Biochemist: How does a small helical protein hold on to a surface that mixes an exposed tryptophan and histidines with charged side chains? It has to cover the rings without stranding the charges. The target is a head-tail adaptor protein from Bacilli, possibly just one domain of it.

Its sequence is: MGKRAPVNRKNKPIQFVKVELKKDEYGDRVPTDISIFDCWSEFFSQSLATKTSTIGTIYENTVFFNIDEHHRRRVDPSHKIIFDNERYEILDIDYRPTEHDVRITAKLVK

The starting design is an 83-residue minibinder: NLFDEDEEEEDLIVYNMLYQTQYMLNRAKQELQEGESSPEAAAEKVKIIIKFLEKNKKKAPERNRASFERLIQKAQDFLRQIQ

Computed backbone of the complex, before any changes:
């Protein structure tokens, strides 16, 4: 390999939030986003092959966020991701020790 | 002891994050210098970097905050140069 040190592909900032019910001024419990942490991520959408194989499943129209392996214990499927002012729910968290990352499969919340 | 192990993990996370962020700042400078990005695009990237660092500094242990402050200063200095 004639290439220099690895290109850093984790260049998209994302925020992890958890949802808690907090009382408003009327005493009603309202879902509220509580920030957990921010980190750099690699973002990408499904390949054509993956889109085809996921038609009709819960994984249809999902995206991936790859984050550094050191965040492994900080993420949980109940967390939501805020990226580019859009909200994503987490469908799967895959620790990939050989790639030194965690791959998160997420779906845009409309 | 459990105390030392938790701090080591926190420091590793912070170190890795700062290293990656420094690299991104250096790339933004290089891309501008080589004509691969406009001053406006470079400024936008640097503002994202500063915002990211400020948010993480607020949550960082006190022992790590100086390292965040140093990198924020570098990013701010570069932003002033291109605006």
């Amino acid at each position: 390999m004639g290439k220099r040190a690895p290109v850093n592909r984790k260049n998209k900032p994302i925020q992890f939030v958890k949802v808690e019910l907090k009382k408003d001024e009327y005493g009603d419990r309202v879902p509220t986003d509580i920030s957990i942490f921010d980190c750099w991520s690699e973002f990408f959408s499904q390949s054509l092959a993956t889109k085809t194989s996921t038609i009709g499943t819960i994984y249809e129209n999902t995206v991936f966020f790859n984050i550094d392996e050191h965040h492994r214990r900080r993420v949980d499927p109940s967390h939501k991701i805020i990226f580019d002012n859009e909200r994503y729910e987490i469908l799967d968290i895959d620790y990939r020790p050989t790639e030194h990352d965690v791959r998160i499969t997420a779906k845009l919340v409309k | 002891n459990l105390f030392d192990e938790d701090e080591e993990e926190e420091d590793l996370i912070v170190y890795n994050m700062l290293y990656q962020t420094q690299y991104m700042l250096n790339r933004a400078k290089q891309e501008l210098q080589e004509g691969e990005s406009s001053p406006e695009a470079a400024a936008e990237k640097v503002k994202i970097i500063i915002k990211f660092l400020e948010k993480n500094k607020k949550k960082a242990p006190e022992r790590n905050r100086a390292s965040f402050e140093r990198l924020i200063q570098k990013a701010q200095d570069f932003l002033r140069q291109i605006q």

Structural biologist: The structures and outcomes here are all computed rather than measured, with each effect inferred by comparing predicted interfaces. At the start, the binder's first helix runs past the target's His70, Arg74 and Asn8, its second passes Asp38, and both meet the target's Trp40. Each step modifies the running best and is judged against it.

Biochemist: How do E9Y in the first helix and F52Y in the second affect the predicted favourability of binding?

Structural biologist: It goes down, and no reliable bound arrangement emerges. The binder's Glu9 had a salt bridge to the target's Arg73, while Phe52 lay against target Asp38, Cys39 and Trp40. Losing the charge or burying a new hydroxyl could be responsible. The starting design stays.

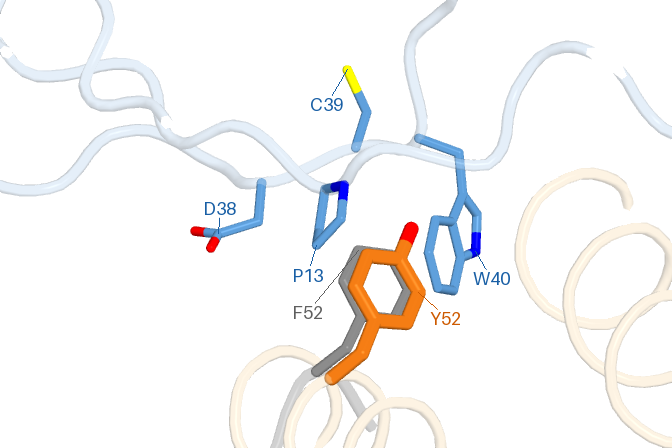
F52Y is shown with target Pro13, Asp38, Cys39 and Trp40, with the old side chain gray, the new one orange and the target's residues blue. Only one of the repeated predictions is pictured each time, with dashes for its possible hydrogen bonds; the discussion ignores those that don't recur across predictions.

Biochemist: Tell me what N16V, in the first helix, does to predicted affinity.

Structural biologist: It raises it, making this the running best. The binder's Asn16 only grazed the target's Asp68 and His70, whereas valine rests against Asp68. A compact nonpolar group probably fills that space without the cost of stripping water from an amide.

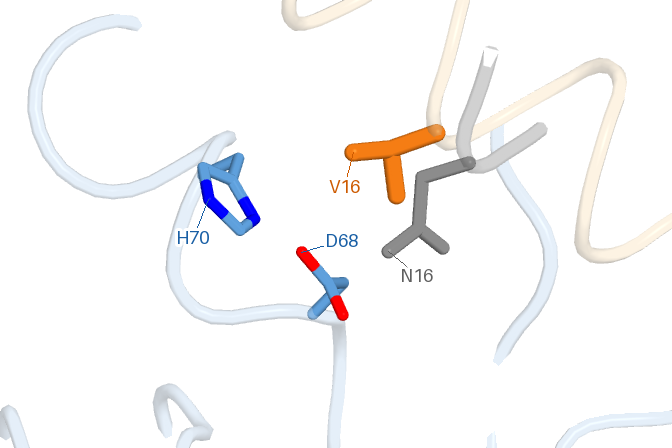
N16V is shown with target Asp68 and His70.

Biochemist: True or false: I13V, in the same helix, would boost predicted affinity.

Structural biologist: False; it is predicted to fall sharply, and the binder has no dependable placement. Its Ile13 sat against the target's His70 and Arg74. Valine is just one carbon smaller, which suggests that the full reach of isoleucine matters here.

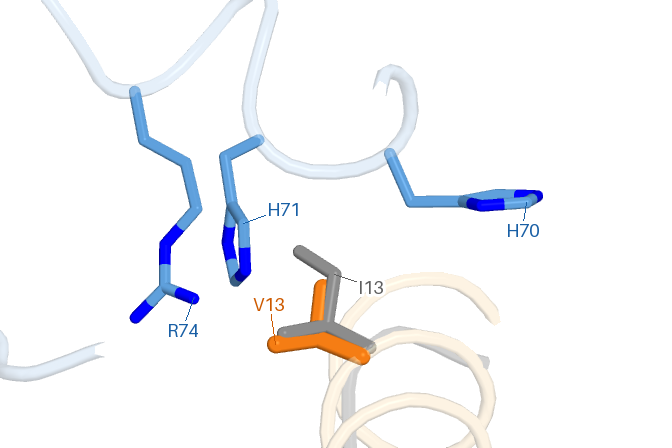
I13V is shown with target His70, His71 and Arg74.

Biochemist: What happens to the modelled favourability of binding with L12F, next door?

Structural biologist: It goes down. Phenylalanine leans on the target's His70 as leucine did, and the binder's Phe52 even gains contact with target Pro13. The contacts don't explain the loss, though the ring may be too bulky. Leucine stays.

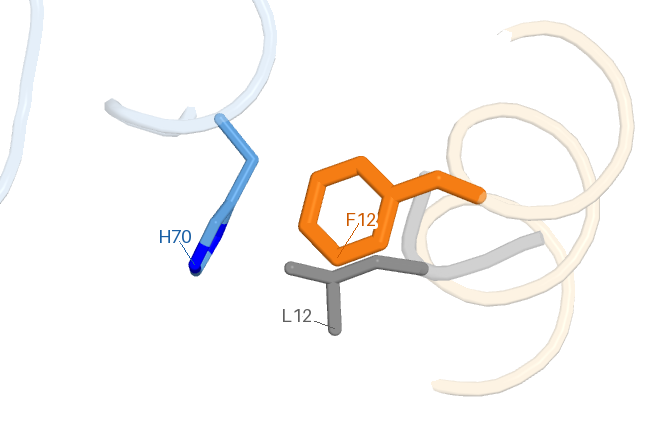
L12F is shown with target His70.

Biochemist: What do V16T and Q20A, both in the first helix, do to expected affinity?

Structural biologist: They lower it greatly in the prediction, leaving the binder's position uncertain. Its Val16 lay against the target's Asp68, and Gln20 brushed target Lys10 and Trp40. Threonine puts a hydroxyl where a methyl was, and alanine removes the amide, but their effects can't be separated.

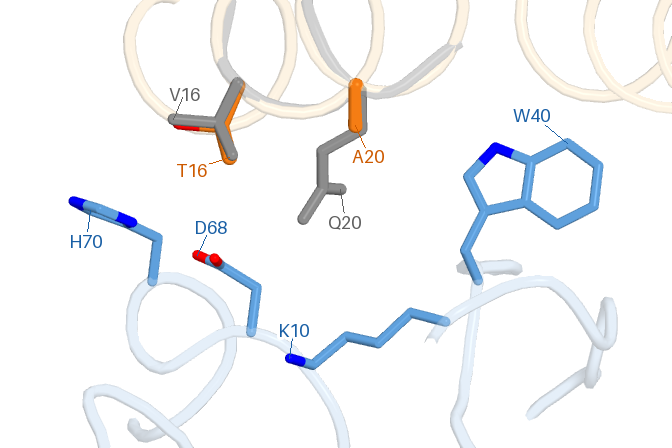
V16T and Q20A are laid onto the earlier design's pose, with target Lys10, Trp40, Asp68 and His70.

Biochemist: True or false: I13K and T21S in the first helix, with I48V in the second, would raise computed affinity.

Structural biologist: False; the computed affinity drops steeply, with no trustworthy complex. The binder's Ile13 covered target His70 and Arg74, Thr21 hydrogen-bonded to target Trp40, and Ile48 touched that ring and target Pro13. Lysine might be repelled by Arg74, while the other substitutions trim nonpolar surface near the tryptophan. Any could contribute.

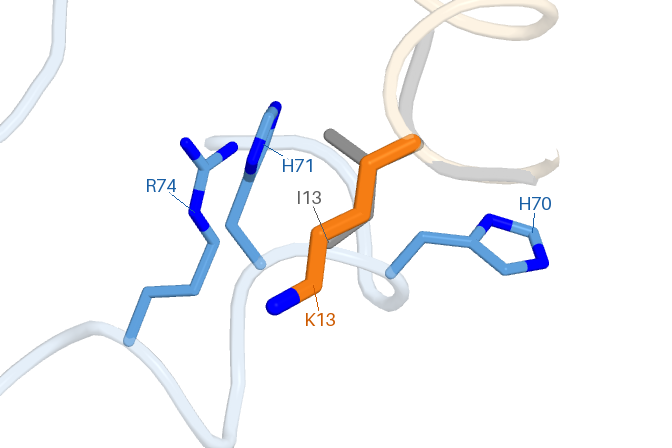
I13K is laid onto the earlier design's pose, with target His70, His71 and Arg74.

Biochemist: How does I49M, in the second helix, affect the predicted favourability of binding?

Structural biologist: It goes up, and Met49 joins Val16 in the running best. Both isoleucine and methionine contact the target's Trp40, so the gain may lie in fit: a flexible, unbranched chain with a polarizable sulfur can settle closely against an indole ring.

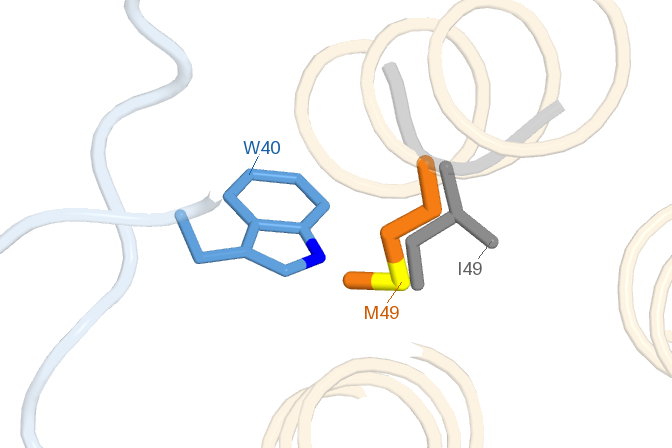
I49M is shown with target Trp40.

Biochemist: Tell me what Y19E in the first helix, plus F52Y and K55Y in the second, does to modelled affinity.

Structural biologist: Modelled affinity is much lower, and the docking becomes unreliable. The binder's Tyr19 had hydrogen-bonded to the backbone of target Pro6, Phe52 covered target Asp38 through Trp40, and Lys55 formed a salt bridge with Asp38. Tyrosine cannot replace that positive charge. F52Y has now appeared in two losses, but never alone.

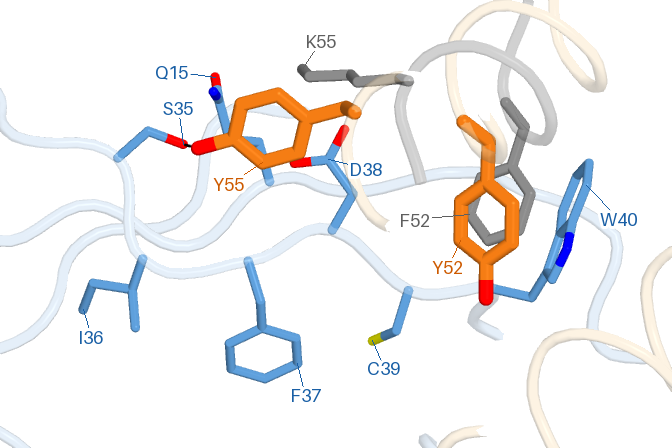
F52Y and K55Y are shown with target residues including Gln15, Asp38, Cys39 and Trp40.

Biochemist: True or false: K51D, in the second helix, would improve predicted affinity.

Structural biologist: False; a large fall is predicted. Neither side chain makes lasting contact with the target, yet the binder's Lys55 loses its salt bridge to target Asp38. An aspartate one helical turn away might draw Lys55 aside, or make the region less welcoming to an acidic partner.

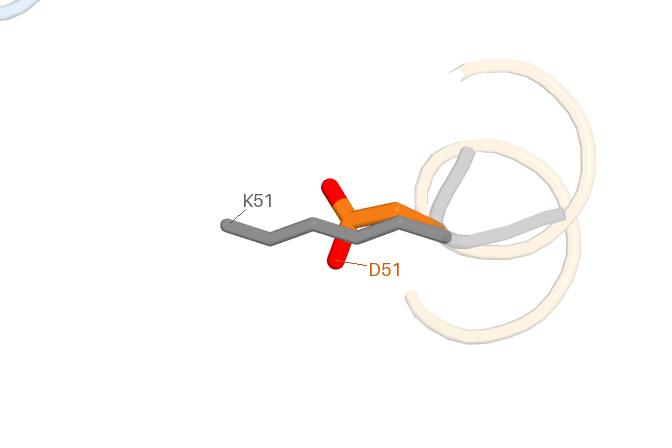
K51D is shown, with no target residue close enough to be drawn.

Biochemist: How does the computed favourability of binding respond to Q30R, in the first helix?

Structural biologist: It goes down a long way. Neither glutamine nor arginine holds a contact with the target, so the interface offers no explanation. Gln30 stays in the binder.

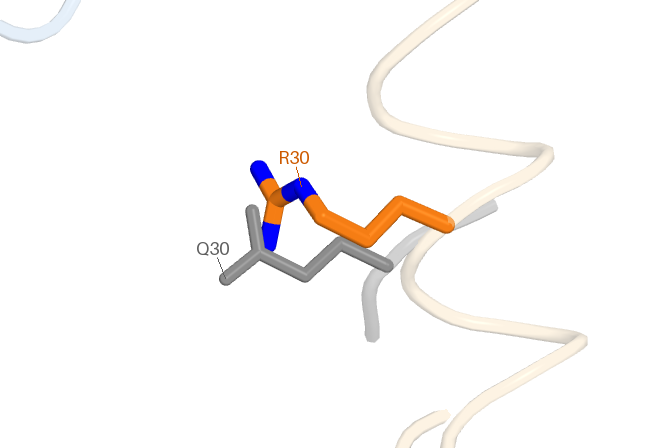
Q30R is shown, with no target residue near enough to appear.

Biochemist: What does L12Y, in the first helix, do to predicted affinity?

Structural biologist: It lowers it severely. The binder's Leu12 rested on the target's His70, but with tyrosine no convincing complex is predicted. Together with the phenylalanine result, this suggests that an aromatic ring fits poorly here, and that a hydroxyl compounds the problem.

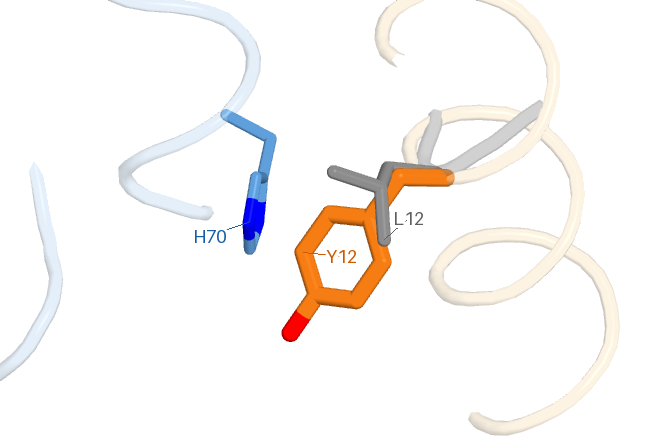
L12Y is laid onto the earlier design's pose, with target His70.

Biochemist: True or false: L12A in the first helix and K59Q in the second would boost expected affinity.

Structural biologist: True, predicted affinity goes up, and both enter the running best. Alanine still touches the target's His70. The binder's Lys59 had a hydrogen bond to target Ser35 and a salt bridge to Asp38, whereas glutamine merely skims target Ser35, Ile36 and Phe37. Those bonds are apparently dispensable. Less bulk at position 12 would fit the aromatic results, but neither substitution can take sole credit.

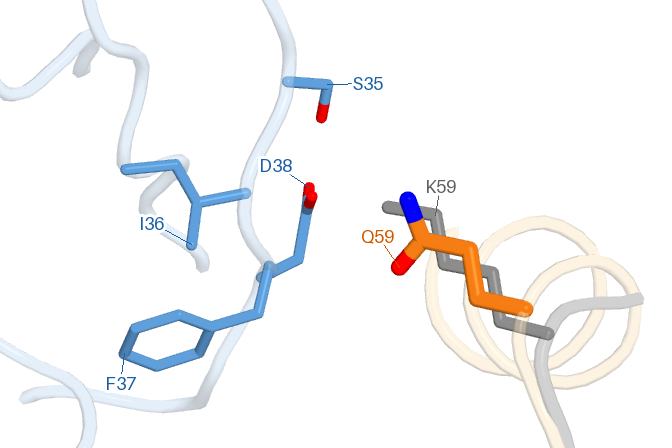
K59Q is shown with target Ser35, Ile36, Phe37 and Asp38.

Biochemist: How is the predicted favourability of binding affected by M17L in the first helix, with E40A and V46A in the second?

Structural biologist: It falls markedly. The binder's Met17 touched target His71, and leucine reaches Cys39 as well. Binder positions 40 and 46 have no stable target contact before or after. However, the binder's Tyr19 loses its hydrogen bond to target Pro6, and Gln20 leaves target Asn8. Perhaps the helices shift, since shrinking a valine can loosen a fold.

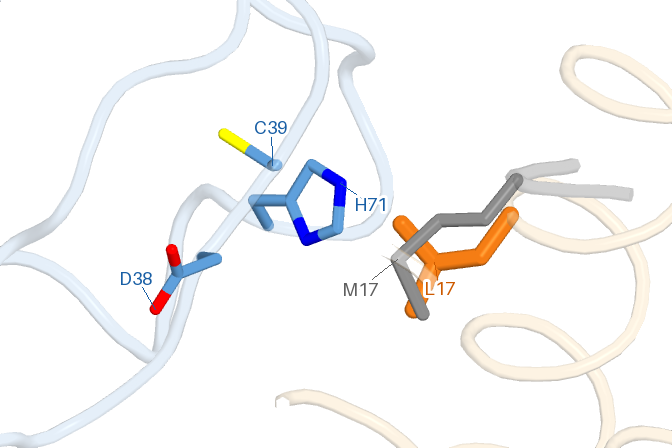
M17L is shown with target Asp38, Cys39 and His71.

Biochemist: Tell me what K55R and K58A, in the second helix, do to computed affinity.

Structural biologist: They lower it substantially in the prediction. Arginine keeps lysine's salt bridge to the target's Asp38 and also hydrogen-bonds to and rests against target Gln15. Position 58 stays clear of the target either way. But the binder's Ile48 loses touch with target Trp40, so the new polar contact may come at the expense of nonpolar packing.

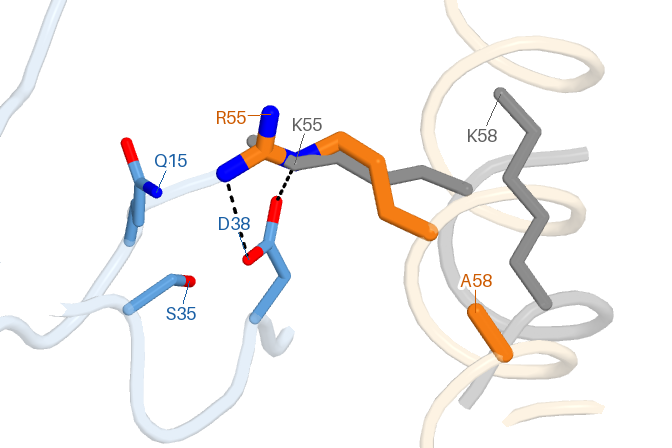
K55R and K58A are shown with target Gln15, Ser35 and Asp38.

Biochemist: True or false: Y23L and M24K in the first helix, along with K55R, would increase modelled affinity.

Structural biologist: False; modelled affinity drops heavily. The binder's Tyr23 lay against target Val7 and Asn8, while leucine hardly reaches target Ala5. Met24 contacted target Asn11 and Trp40; lysine keeps Trp40 and hydrogen-bonds to the backbone of target Lys10. Arg55 again adds target Gln15.

The binder's Gln20 gains a hydrogen bond to target Asp68 but leaves Asn8 and Trp40, and Tyr19 releases target Pro6. A looser hold on that target loop is a plausible cause, though no substitution is isolated.

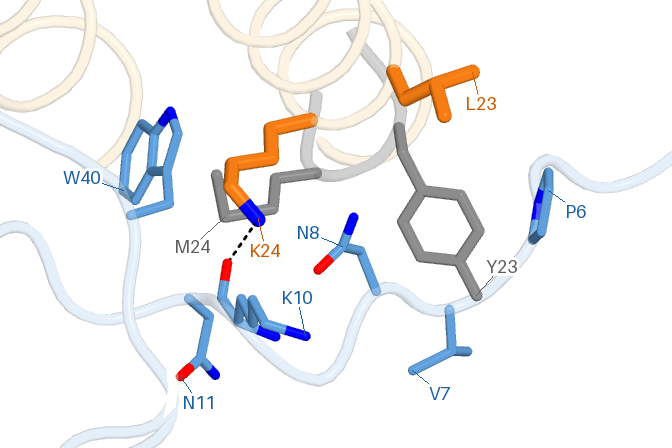
M24K and Y23L are shown with target Pro6, Val7, Asn8, Lys10, Asn11 and Trp40.

Biochemist: What happens to the predicted favourability of binding with E9R and A12L in the first helix and F52K in the second?

Structural biologist: It goes far down, and the binder finds no credible position. Its Glu9 was by now only grazing the target's Arg73, and Ala12 touched target His70. Leucine was tolerated there earlier, so I suspect either arginine facing Arg73 or a charged lysine replacing the ring that covered target Asp38, Cys39 and Trp40.

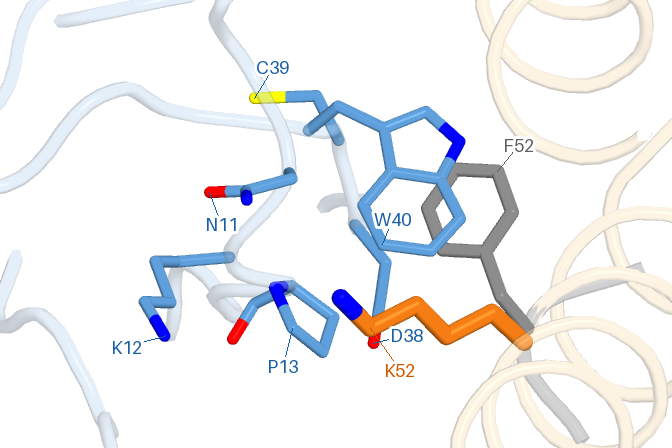
F52K is laid onto the earlier design's pose, with target residues including Pro13, Asp38, Cys39 and Trp40.

Biochemist: What do Y15A, M17L and Q33A, all in the first helix, do to expected affinity?

Structural biologist: They raise the predicted affinity, and all are kept. The binder's Leu17 again retains methionine's contact with target His71 and adds Cys39. Positions 15 and 33 make no persistent target contact in either form, though alanine may steady the helix. The credit can't be divided, but M17L alone seems unlikely to explain the earlier loss with E40A and V46A.

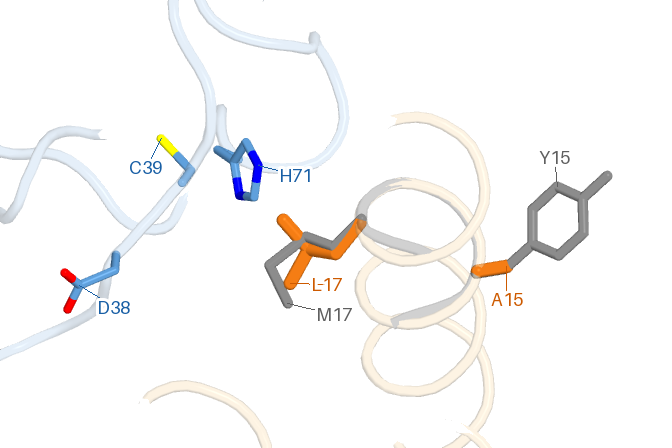
M17L and Y15A are shown with target Asp38, Cys39 and His71.

Biochemist: Which design is best overall?

Structural biologist: This last one, carrying L12A, Y15A, N16V, M17L, Q33A, I49M and K59Q. It is predicted to bind far better than the start, with a confidently modelled interface.

Its sequence is: NLFDEDEEEEDAIVAVLLYQTQYMLNRAKQELAEGESSPEAAAEKVKIMIKFLEKNKKQAPERNRASFERLIQKAQDFLRQIQ

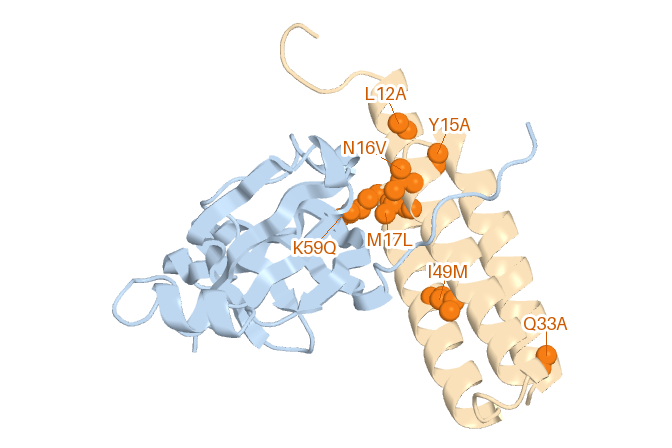
The whole final complex is shown with the target pale blue, the binder pale orange and side chains that differ from the start as orange spheres.

Biochemist: So what does this target want from a binder?

Structural biologist: The predictions favor a largely nonpolar cradle for the target's Trp40, built from the binder's Met24, Ile48, Met49 and Phe52, with Gln20 alongside and Thr21 supplying a hydrogen bond. Around target Asp68, His70, His71 and Arg74, they favor aliphatic side chains: a full-length isoleucine at binder position 13, valine at 16 and leucine at 17. The binder's Tyr19 and Tyr23 hold the target loop from Pro6 to Asn8, and Lys55 pairs with target Asp38.

They disfavor aromatic bulk at binder position 12, a shorter chain at 13, aspartate at 51 and, for unclear reasons, arginine at 30. Polar replacements for Phe52 and arginine at 55 also look risky, though they appear only in combinations. Above all, the predictions favor preserving the packing around the target's tryptophan and histidines over adding hydrogen bonds at the edges.